The target was the ribonuclease E inhibitor RraB from *Citromicrobium bathyomarinum*, and the binder was a nanobody; residues are numbered sequentially along each chain.

Target sequence: MSVSDERLAAEWATDDEVLRSLASNGDQPEIVRSVDVSFIGDQHQLEALAKDFQADGFELAYWSETDAGEPWLFLKRIQKSDRATIHSMTRRCLQAAEEFGVEHDGWGCMAHNANGPIDNENPA

Starting nanobody sequence: QVQLVESGGGLVQAGGSLRLSCAASGRTSSINVVGWFRQAPGKEREIVGAISLKYGITYYADSVRGRVTISRDYAQNTVYLQMNSLKPEDTAVYYCAARYGHFFGGLPREGLYLYWGQGTQVTVSS

Backbone model:
């Protein structure tokens, strides 16, 4: 089953909201950084997805599990956070979620400026 | 399972400030986003703001932008909502909520939040 145009448009609108949040936190999208994507589903299907994503430059970040004990896969890639790159990444993730029968949980990264990652944990 | 407990609510005069706390306990390693929601009498519950615990990225609703700040204290598994320049229309029950996943779109979507606190009352008098 392919990802519908409606689903993709909704997810891209969601991406744009996240990108506006990154910008509000000082992000400069042309700077490369580690971007995480994550999926929830069957262990065997997630392992197959992880292998398939190697061709796209993703590598294993780590495994976790949900509160219900479901396998939870995190992959990472060094990339920019510009809109075209994020939209292309989201399309790929939604297509893979459909192909492997797993849930695309989403994506994230730290905001970055010329000095590196912006950490708001304990500002002074 | 995760338990969330809000505190810091109360009565405050308009123009005043208040800091709410959301203390998390249990399997807190499974949550990545904490949101603050509020429900005024007779209104639907609405997002106030949210923070990604992993990335430190914050989101604020337009109605409160510039007046609130969300921050976190990893050592105490606590997220704070600092509210300034309070108005009578900020009177509501305030909830903290948590969910899986990274800082993604849908931060205002309360249906994505799996764990909810019991709420704390904030009353702003004129």
């Amino acid at each position: 089953m392919s990802v519908s145009d409606e689903r993709l448009a909704a997810e891209w609108a969601t991406d744009d909201e996240v990108l506006r949040s990154l910008a509000s936190n000082g992000d400069q999208p042309e700077i490369v950084r580690s971007v995480d994507v994550s999926f929830i589903g069957d262990q065997h299907q997630l392992e197959a997805l992880a292998k398939d994503f190697q061709a796209d430059g993703f590598e294993l970040a780590y495994w976790s599990e949900t509160d219900a004990g479901e396998p939870w896969l995190f992959l990472k890639r060094i990339q920019k956070s510009d809109r075209a790159t994020i939209h292309s990444m989201t399309r790929r993730c939604l297509q893979a979620a459909e192909e492997f029968g797993v849930e695309h949980d989403g994506w994230g990264c730290m905001a970055h400026n010329a000095n590196g990652p912006i950490d708001n944990e304990n500002p002074a | 399972q995760v338990q969330l407990v809000e505190s810091g609510g109360g009565l405050v005069q308009a123009g005043g400030s208040l800091r709410l706390s959301c203390a998390a306990s249990g399997r807190t390693s499974s949550i990545n986003v904490v949101g603050w929601f509020r429900q005024a009498p007779g209104k639907e519950r609405e997002i106030v703001g949210a923070i990604s615990l992993k990335y430190g990225i914050t989101y604020y609703a337009d109605s409160v932008r510039g007046r609130v700040t969300i921050s976190r204290d990893y050592a105490q598994n606590t997220v704070y909502l600092q509210m300034n320049s309070l108005k009578p229309e900020d009177t509501a029950v305030y909830y903290c909520a948590a969910r899986y996943g990274h800082f993604f779109g849908g931060l205002p979507r309360e249906g994505l939040y799996l764990y909810w606190g019991q709420g704390t009352q904030v009353t702003v008098s004129s």

All structures and binding outcomes described here were computed from predicted complexes, and none has been measured.

## Candidate 1: threonine in place of Gly105

The first template was the starting nanobody. Gly105 sat in CDR3, the longest of the binder's variable loops, and made only slight contact with the target's Thr14, Glu17 and Val18. The change added a small, branched, polar side chain.

Following threonine in place of Gly105, the binder–target complex showed improved predicted binding, by a clear margin. Thr105 now rested against the target's Thr14. Elsewhere in CDR3, the binder's Tyr100 gained a hydrogen bond to the target's Asp67, and Phe104 reached Ser21. A likely reason is that the added side chain filled space that glycine had left empty. The change was carried forward into the template.

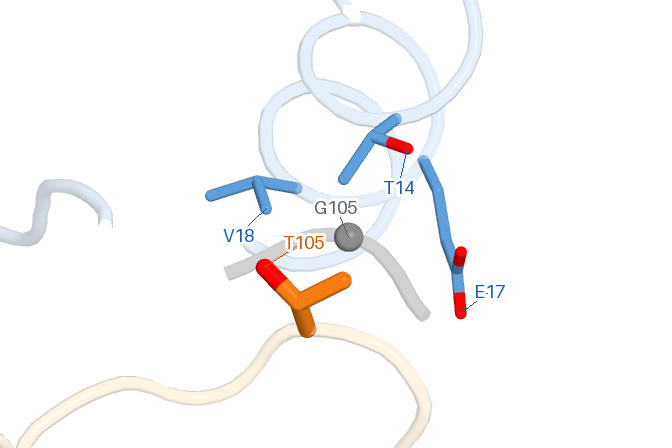
Close-up of threonine in place of Gly105, with the old side chain in gray, the new one in orange and the target's Thr14, Glu17 and Val18 in blue. Here and below, any dashes link polar atoms that lie close in one sampled model; only those that persist from model to model count as bonds in the text.

## Candidate 2: glycine in place of Phe103

Phe103, also in CDR3, lay against a broad stretch of the target: Ser38, Phe74, Asp105, Gly106, Trp107 and Gly108. The change removed the whole aromatic side chain.

With glycine in place of Phe103, the complex was predicted to form much less readily than with the template. The model no longer gave a bound arrangement that could be trusted, so no new contacts can be described. The probable cause was the loss of a large hydrophobic group from a surface that includes two aromatic residues, Phe74 and Trp107. The template kept Phe103.

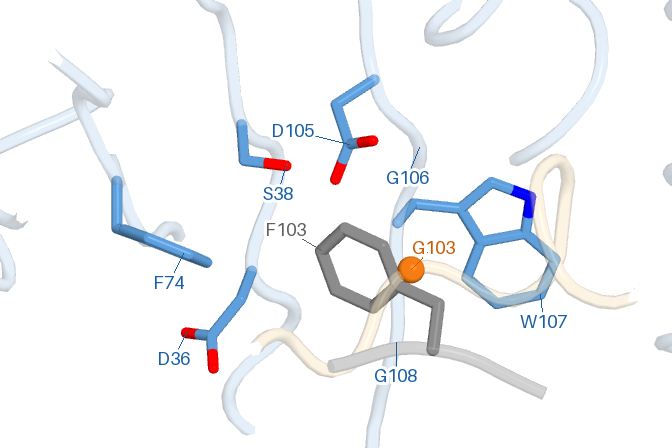
Close-up of glycine in place of Phe103, with the target's Asp36, Ser38, Phe74, Asp105, Gly106, Trp107 and Gly108.

## Candidate 3: glutamate in place of Tyr100

Tyr100, near the start of CDR3, hydrogen-bonded to the target's Asp67 and lay against the same residue. The change exchanged a neutral aromatic side chain for a negatively charged one.

Binding-wise, the glutamate variant was predicted to be severely impaired. Glu100 still touched Thr66, Asp67 and Trp72, and its side chain hydrogen-bonded to the backbone of Asp67. In CDR2, Gly56 lost its backbone hydrogen bond to the target's Asn120. The likeliest problem was charge, since the new contacts placed a negative group close to the negative Asp67. Tyr100 stayed in the template.

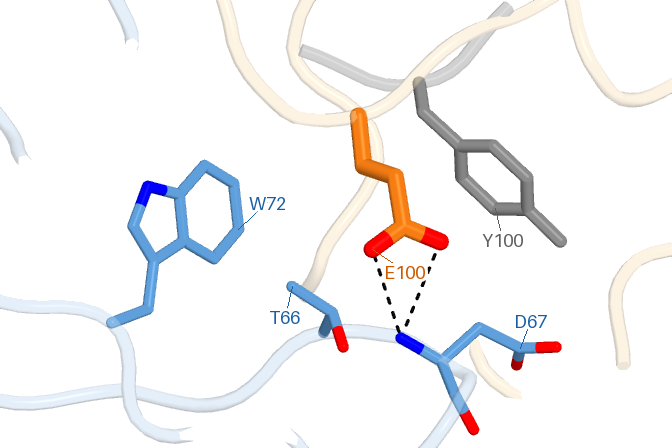
Close-up of glutamate in place of Tyr100, with the target's Thr66, Asp67 and Trp72.

## Candidate 4: tyrosine in place of Gly106

Gly106 followed Thr105 in CDR3, and its backbone hydrogen-bonded to the target's Glu17. The change put a large aromatic side chain where there had been none.

What tyrosine in place of Gly106 did to binding, relative to the template, was reduce it greatly, according to the prediction. Tyr106 formed a hydrogen bond to the target's Glu11, but the backbone bond to Glu17 was gone, and Phe104 no longer touched Ser21. The new side chain was probably too bulky for the loop to keep its earlier placement. The template was left unchanged.

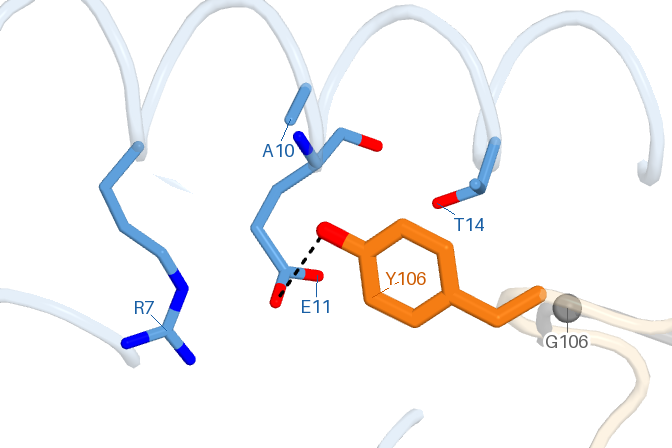
Close-up of tyrosine in place of Gly106, with the old binder laid onto the new pose and the target's Arg7, Ala10, Glu11 and Thr14 shown.

## Candidate 5: arginine in place of Lys54

Lys54 was in CDR2. It formed a salt bridge with the target's Asp36, and it both hydrogen-bonded to Tyr62 and lay against it. The change kept the positive charge but altered the shape of the group carrying it.

Arginine in place of Lys54 left the predicted affinity for the target about as it was. Arg54 kept the hydrogen bond and the contact with Tyr62, although the salt bridge with Asp36 no longer appeared. The retained positive charge and the retained contact with Tyr62 may together explain the small effect. With no gain to carry forward, the template kept Lys54.

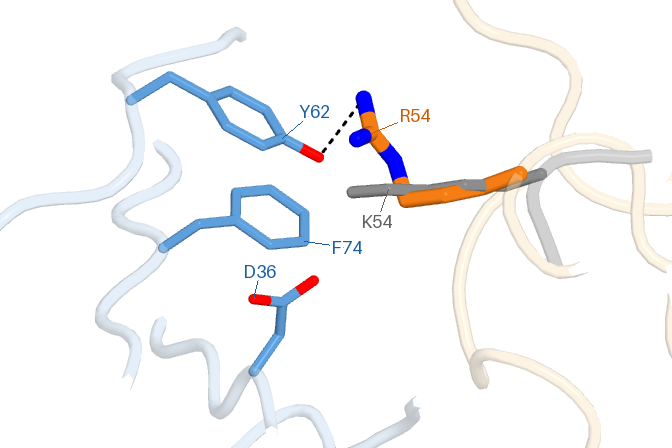
Close-up of arginine in place of Lys54, with the target's Asp36, Tyr62 and Phe74.

## Candidate 6: phenylalanine in place of His102

His102, next to Phe103 in CDR3, lay against the target's Trp72 and Phe74. The change replaced a polar ring with a larger, purely hydrophobic one.

Following phenylalanine in place of His102, the complex showed strongly impaired predicted binding. This came despite more contact at the position itself: Phe102 touched Asp36, Ser38, Phe74, Gly106, Trp107 and Gly108, and its backbone hydrogen-bonded to Asp105. The binder's Ser30 also gained a hydrogen bond to Asp67. Against that, Phe104 lost Ser21 and Gly106 lost its backbone bond to Glu17. One reading is that the hydrophobic ring took over surface near Phe103's site and disturbed the rest of the loop. His102 was retained.

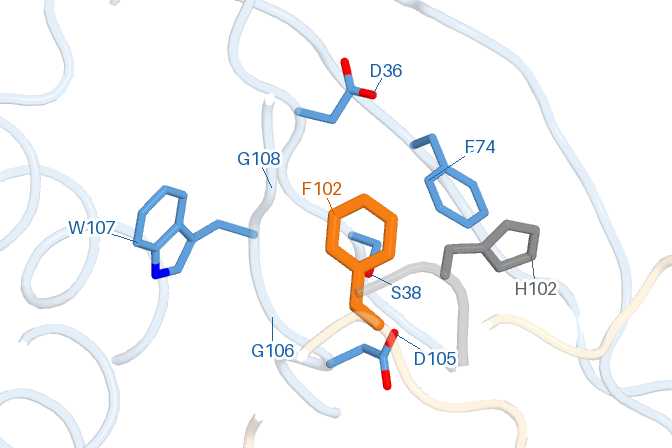
Close-up of phenylalanine in place of His102, with the target's Asp36, Ser38, Phe74, Asp105, Gly106, Trp107 and Gly108.

## Candidate 7: leucine in place of Phe104

Phe104, in the middle of CDR3, lay against the target's Val18, Ser21 and Leu22. The change kept the side chain hydrophobic but made it smaller and removed its aromatic ring.

With leucine in place of Phe104, the complex was predicted to form more readily than with the template, by a clear margin. Leu104 touched Val18, Leu22 and Gly108, and its backbone hydrogen-bonded with that of Trp107. The side chain of Thr105 also gained a hydrogen bond to the Trp107 backbone. Some contacts disappeared: Arg72 with Asp119, Thr105 with Thr14, and the Gly106 backbone with Glu17. The smaller side chain probably suited the aliphatic Val18 and Leu22 while letting the loop sit closer to Trp107. The change was carried forward, so the template now held both Thr105 and Leu104.

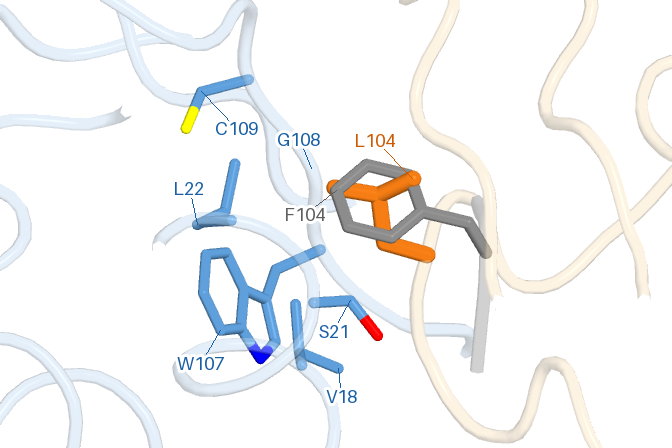
Close-up of leucine in place of Phe104, with the target's Val18, Ser21, Leu22, Trp107, Gly108 and Cys109.

## Candidate 8: phenylalanine in place of His102, on the new template

The same change was made again, in altered surroundings. In the new template, His102 was centered on the target's Asp105, with hydrogen bonds from both its backbone and its side chain.

Binding-wise, the phenylalanine variant was again predicted to be impaired, clearly though less drastically than before. Phe102 turned to Tyr62 and Phe74, and every contact with Asp105 was lost. A hydrophobic ring cannot replace hydrogen bonds to an acidic residue, which may account for part of the loss. The template kept His102.

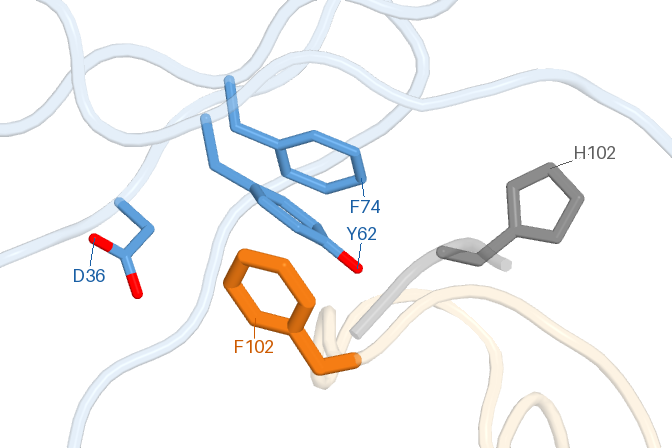
Close-up of phenylalanine in place of His102 on the new template, with the old binder laid onto the new pose and the target's Asp36, Tyr62 and Phe74 shown.

## Candidate 9: leucine in place of Ile57

Ile57, in CDR2, lay against the target's Ser21, Leu22, Asn25 and Ala111. Leucine has the same size and hydrophobic character, but branches at a different point.

What leucine in place of Ile57 did to predicted binding, relative to the template, was reduce it. Leu57 kept Ser21, Leu22 and Asn25 but lost Ala111, while Thr105 regained contact with Thr14. Since size and polarity barely changed, the difference in side-chain shape was the likely cause. Ile57 remained.

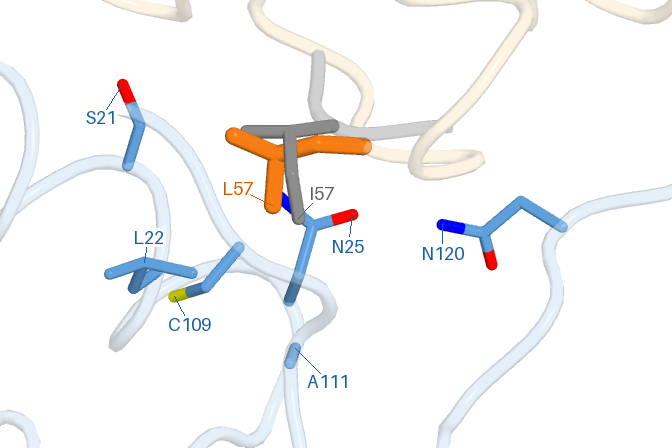
Close-up of leucine in place of Ile57, with the target's Ser21, Leu22, Asn25, Cys109, Ala111 and Asn120.

## Candidate 10: leucine in place of Tyr115

Tyr115, near the end of CDR3, hydrogen-bonded to the target's Asp67. The change removed both its hydroxyl group and its aromatic ring.

Leucine in place of Tyr115 weakened the predicted affinity for the target. Leu115 had no steady contact with the target, and Tyr100 lost its contact with Trp72. Leucine's side chain cannot hydrogen-bond to Asp67, which probably explains much of the result. Tyr115 was kept.

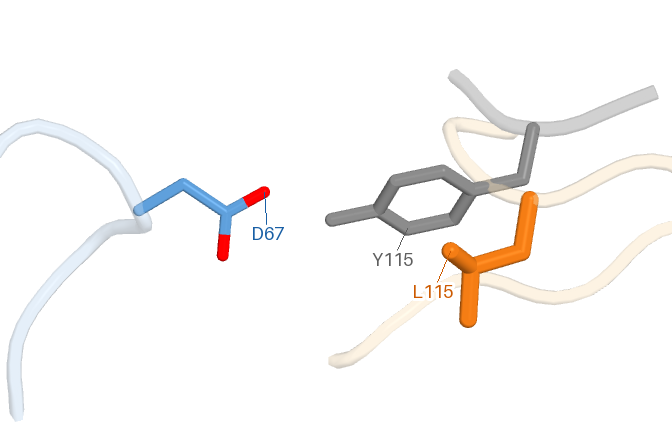
Close-up of leucine in place of Tyr115, with the target's Asp67.

## Candidate 11: threonine in place of Arg27

Arg27 was in CDR1. In the starting design it had bridged to the target's Asp67, but in the current template it made no steady contact. The change removed a long, positively charged side chain.

Following threonine in place of Arg27, the complex showed impaired predicted binding. Thr27 made no steady contact either, and Thr105 regained Thr14. The contacts do not explain the loss. Removing a positive charge from the neighborhood of Asp67 is a possible cause, but only a tentative one. The template kept Arg27.

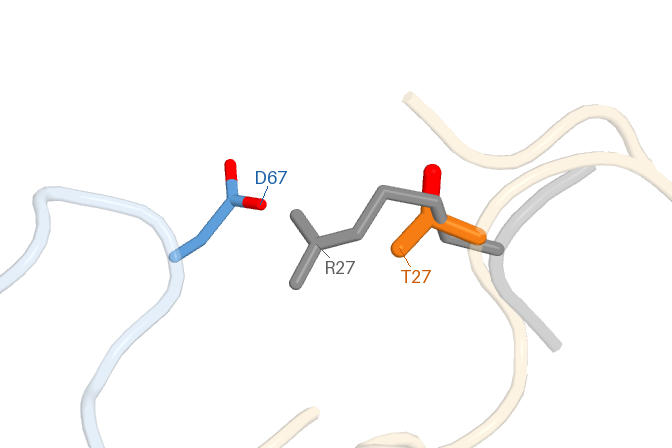
Close-up of threonine in place of Arg27, with the target's Asp67.

## Candidate 12: glycine in place of His102

His102 still met Asp105 through backbone and side-chain hydrogen bonds. Here the side chain was removed altogether.

With glycine in place of His102, the complex was predicted to form about as readily as with the template. Gly102 kept the backbone hydrogen bond to Asp105, while Arg72 lost contact with Glu121. The surviving backbone bond may have been enough to hold this part of the loop. The template was not altered.

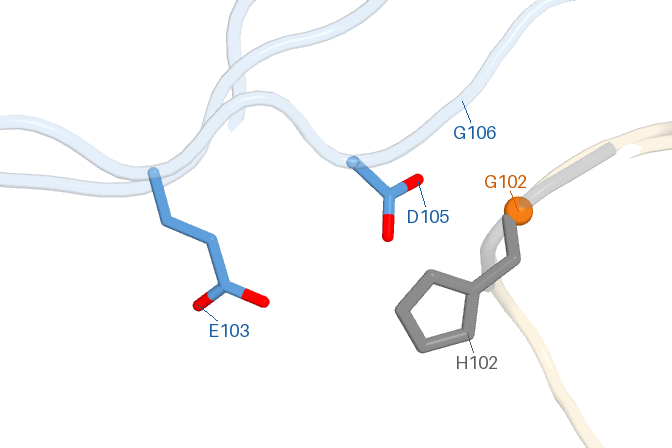
Close-up of glycine in place of His102, with the target's Glu103, Asp105 and Gly106.

## Candidate 13: serine in place of Arg27

The CDR1 position was changed again, this time to a smaller polar residue. As before, Arg27 itself had no steady contact in the template.

Binding-wise, the serine variant was predicted to be badly impaired. Ser27 touched nothing steadily; Thr105 regained Thr14, and Arg72 lost Glu121. Loss of the positive charge again fits, but the contacts do not show why serine fared worse than threonine. Arg27 stayed.

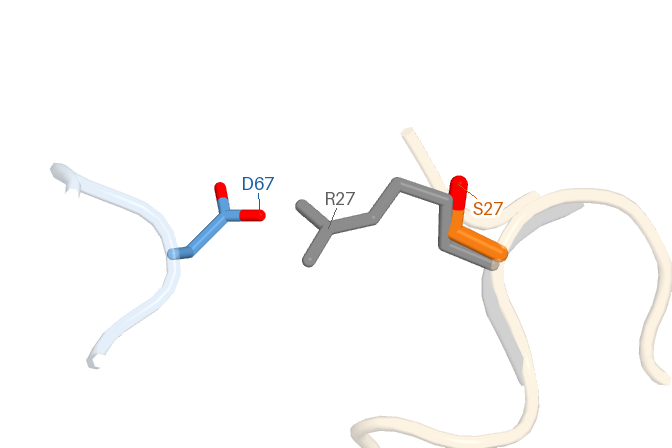
Close-up of serine in place of Arg27, with the target's Asp67.

## Candidate 14: tyrosine in place of Thr58

Thr58, in CDR2, hydrogen-bonded to the target's Asn25 through both its backbone and its side chain. The change brought in a much larger aromatic side chain that still carried a hydroxyl group.

What tyrosine in place of Thr58 did to predicted binding, relative to the template, was essentially nothing. The backbone bond to Asn25 remained, and the new side chain lay against Asn120 and hydrogen-bonded to its backbone. Ile57 lost Ser21, and Arg72 lost Glu121. Gains and losses may simply have balanced. Thr58 was retained.

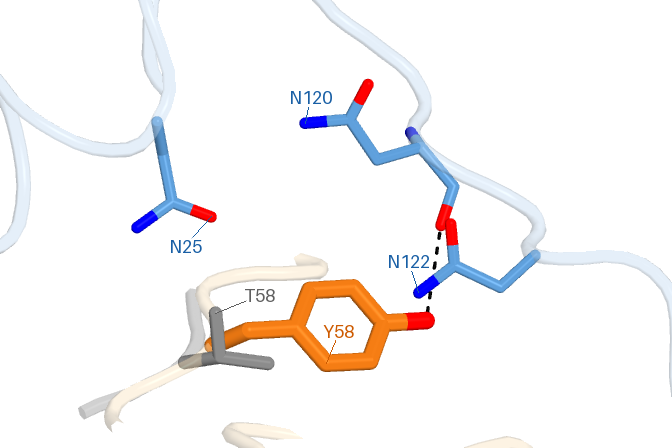
Close-up of tyrosine in place of Thr58, with the target's Asn25, Asn120 and Asn122.

## Candidate 15: leucine in place of Tyr100

Tyr100 now lay against the target's Thr66, Asp67 and Trp72. Leucine kept the position hydrophobic and uncharged, but without the ring or the hydroxyl group.

Leucine in place of Tyr100 weakened the predicted affinity for the target. Leu100 touched only Asp67, and Arg72 lost Glu121. The smaller, non-aromatic side chain probably could not cover the surface that tyrosine had. Tyr100 was kept.

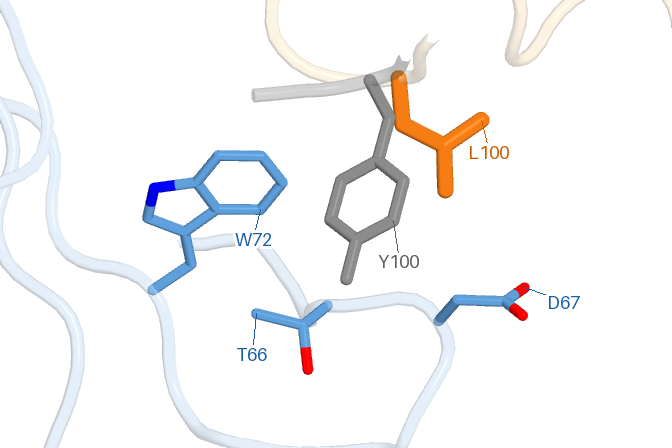
Close-up of leucine in place of Tyr100, with the target's Thr66, Asp67 and Trp72.

## The final design and what the target favored

The best design overall was the template from candidate 7, with threonine in place of Gly105 and leucine in place of Phe104. Its predicted binding was far better than that of the starting nanobody, and its modelled interface was confident.

Final nanobody sequence: QVQLVESGGGLVQAGGSLRLSCAASGRTSSINVVGWFRQAPGKEREIVGAISLKYGITYYADSVRGRVTISRDYAQNTVYLQMNSLKPEDTAVYYCAARYGHFLTGLPREGLYLYWGQGTQVTVSS

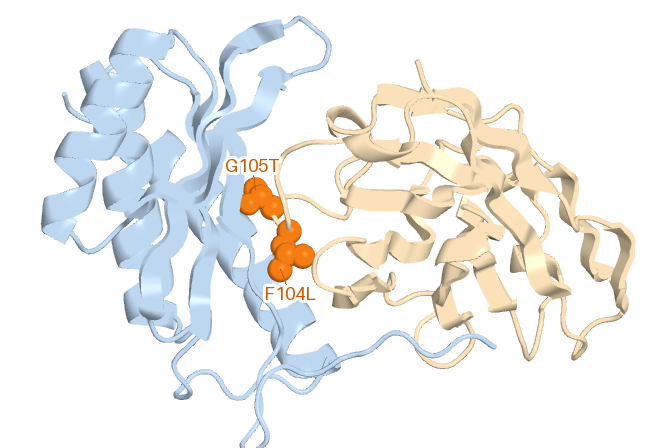
The whole final complex, with the target in pale blue, the binder in pale orange and the side chains that differ from the start as orange spheres.

The predictions favored a binder that reaches this target mainly through CDR3, with CDR2 in support. At position 103, they favored a large hydrophobic side chain against Phe74, Trp107 and Gly108, although only its removal was tested. At 104, leucine was preferred to phenylalanine beside Val18 and Leu22. Threonine was preferred to glycine at 105, whereas glycine was preferred to tyrosine at 106, where bulk appeared costly.

Around the target's Asp67 and Trp72, the predictions favored tyrosine at both 100 and 115. Leucine was worse at each, and a negative charge at 100 was worse still. At 102, histidine and glycine were predicted to perform alike, while phenylalanine lost ground on both templates; the position seems to need no side chain, but a hydrophobic ring is best avoided.

In CDR2, isoleucine was preferred to leucine at 57. Position 58 accepted threonine or tyrosine, both with a backbone bond to Asn25, and position 54 accepted either lysine or arginine. Arginine was favored at 27 over threonine and serine, for reasons the contacts leave open. Tyr55, Arg72 and Tyr74 also touched the target in the final model but were never varied, so their importance remains untested.

More contact was not a reliable guide: phenylalanine at 102 first gained many contacts and still did much worse. For this target, the predictions favor keeping negative charge away from Asp67, avoiding bulk at 106, and matching hydrophobic side chains to the surface by shape as well as size.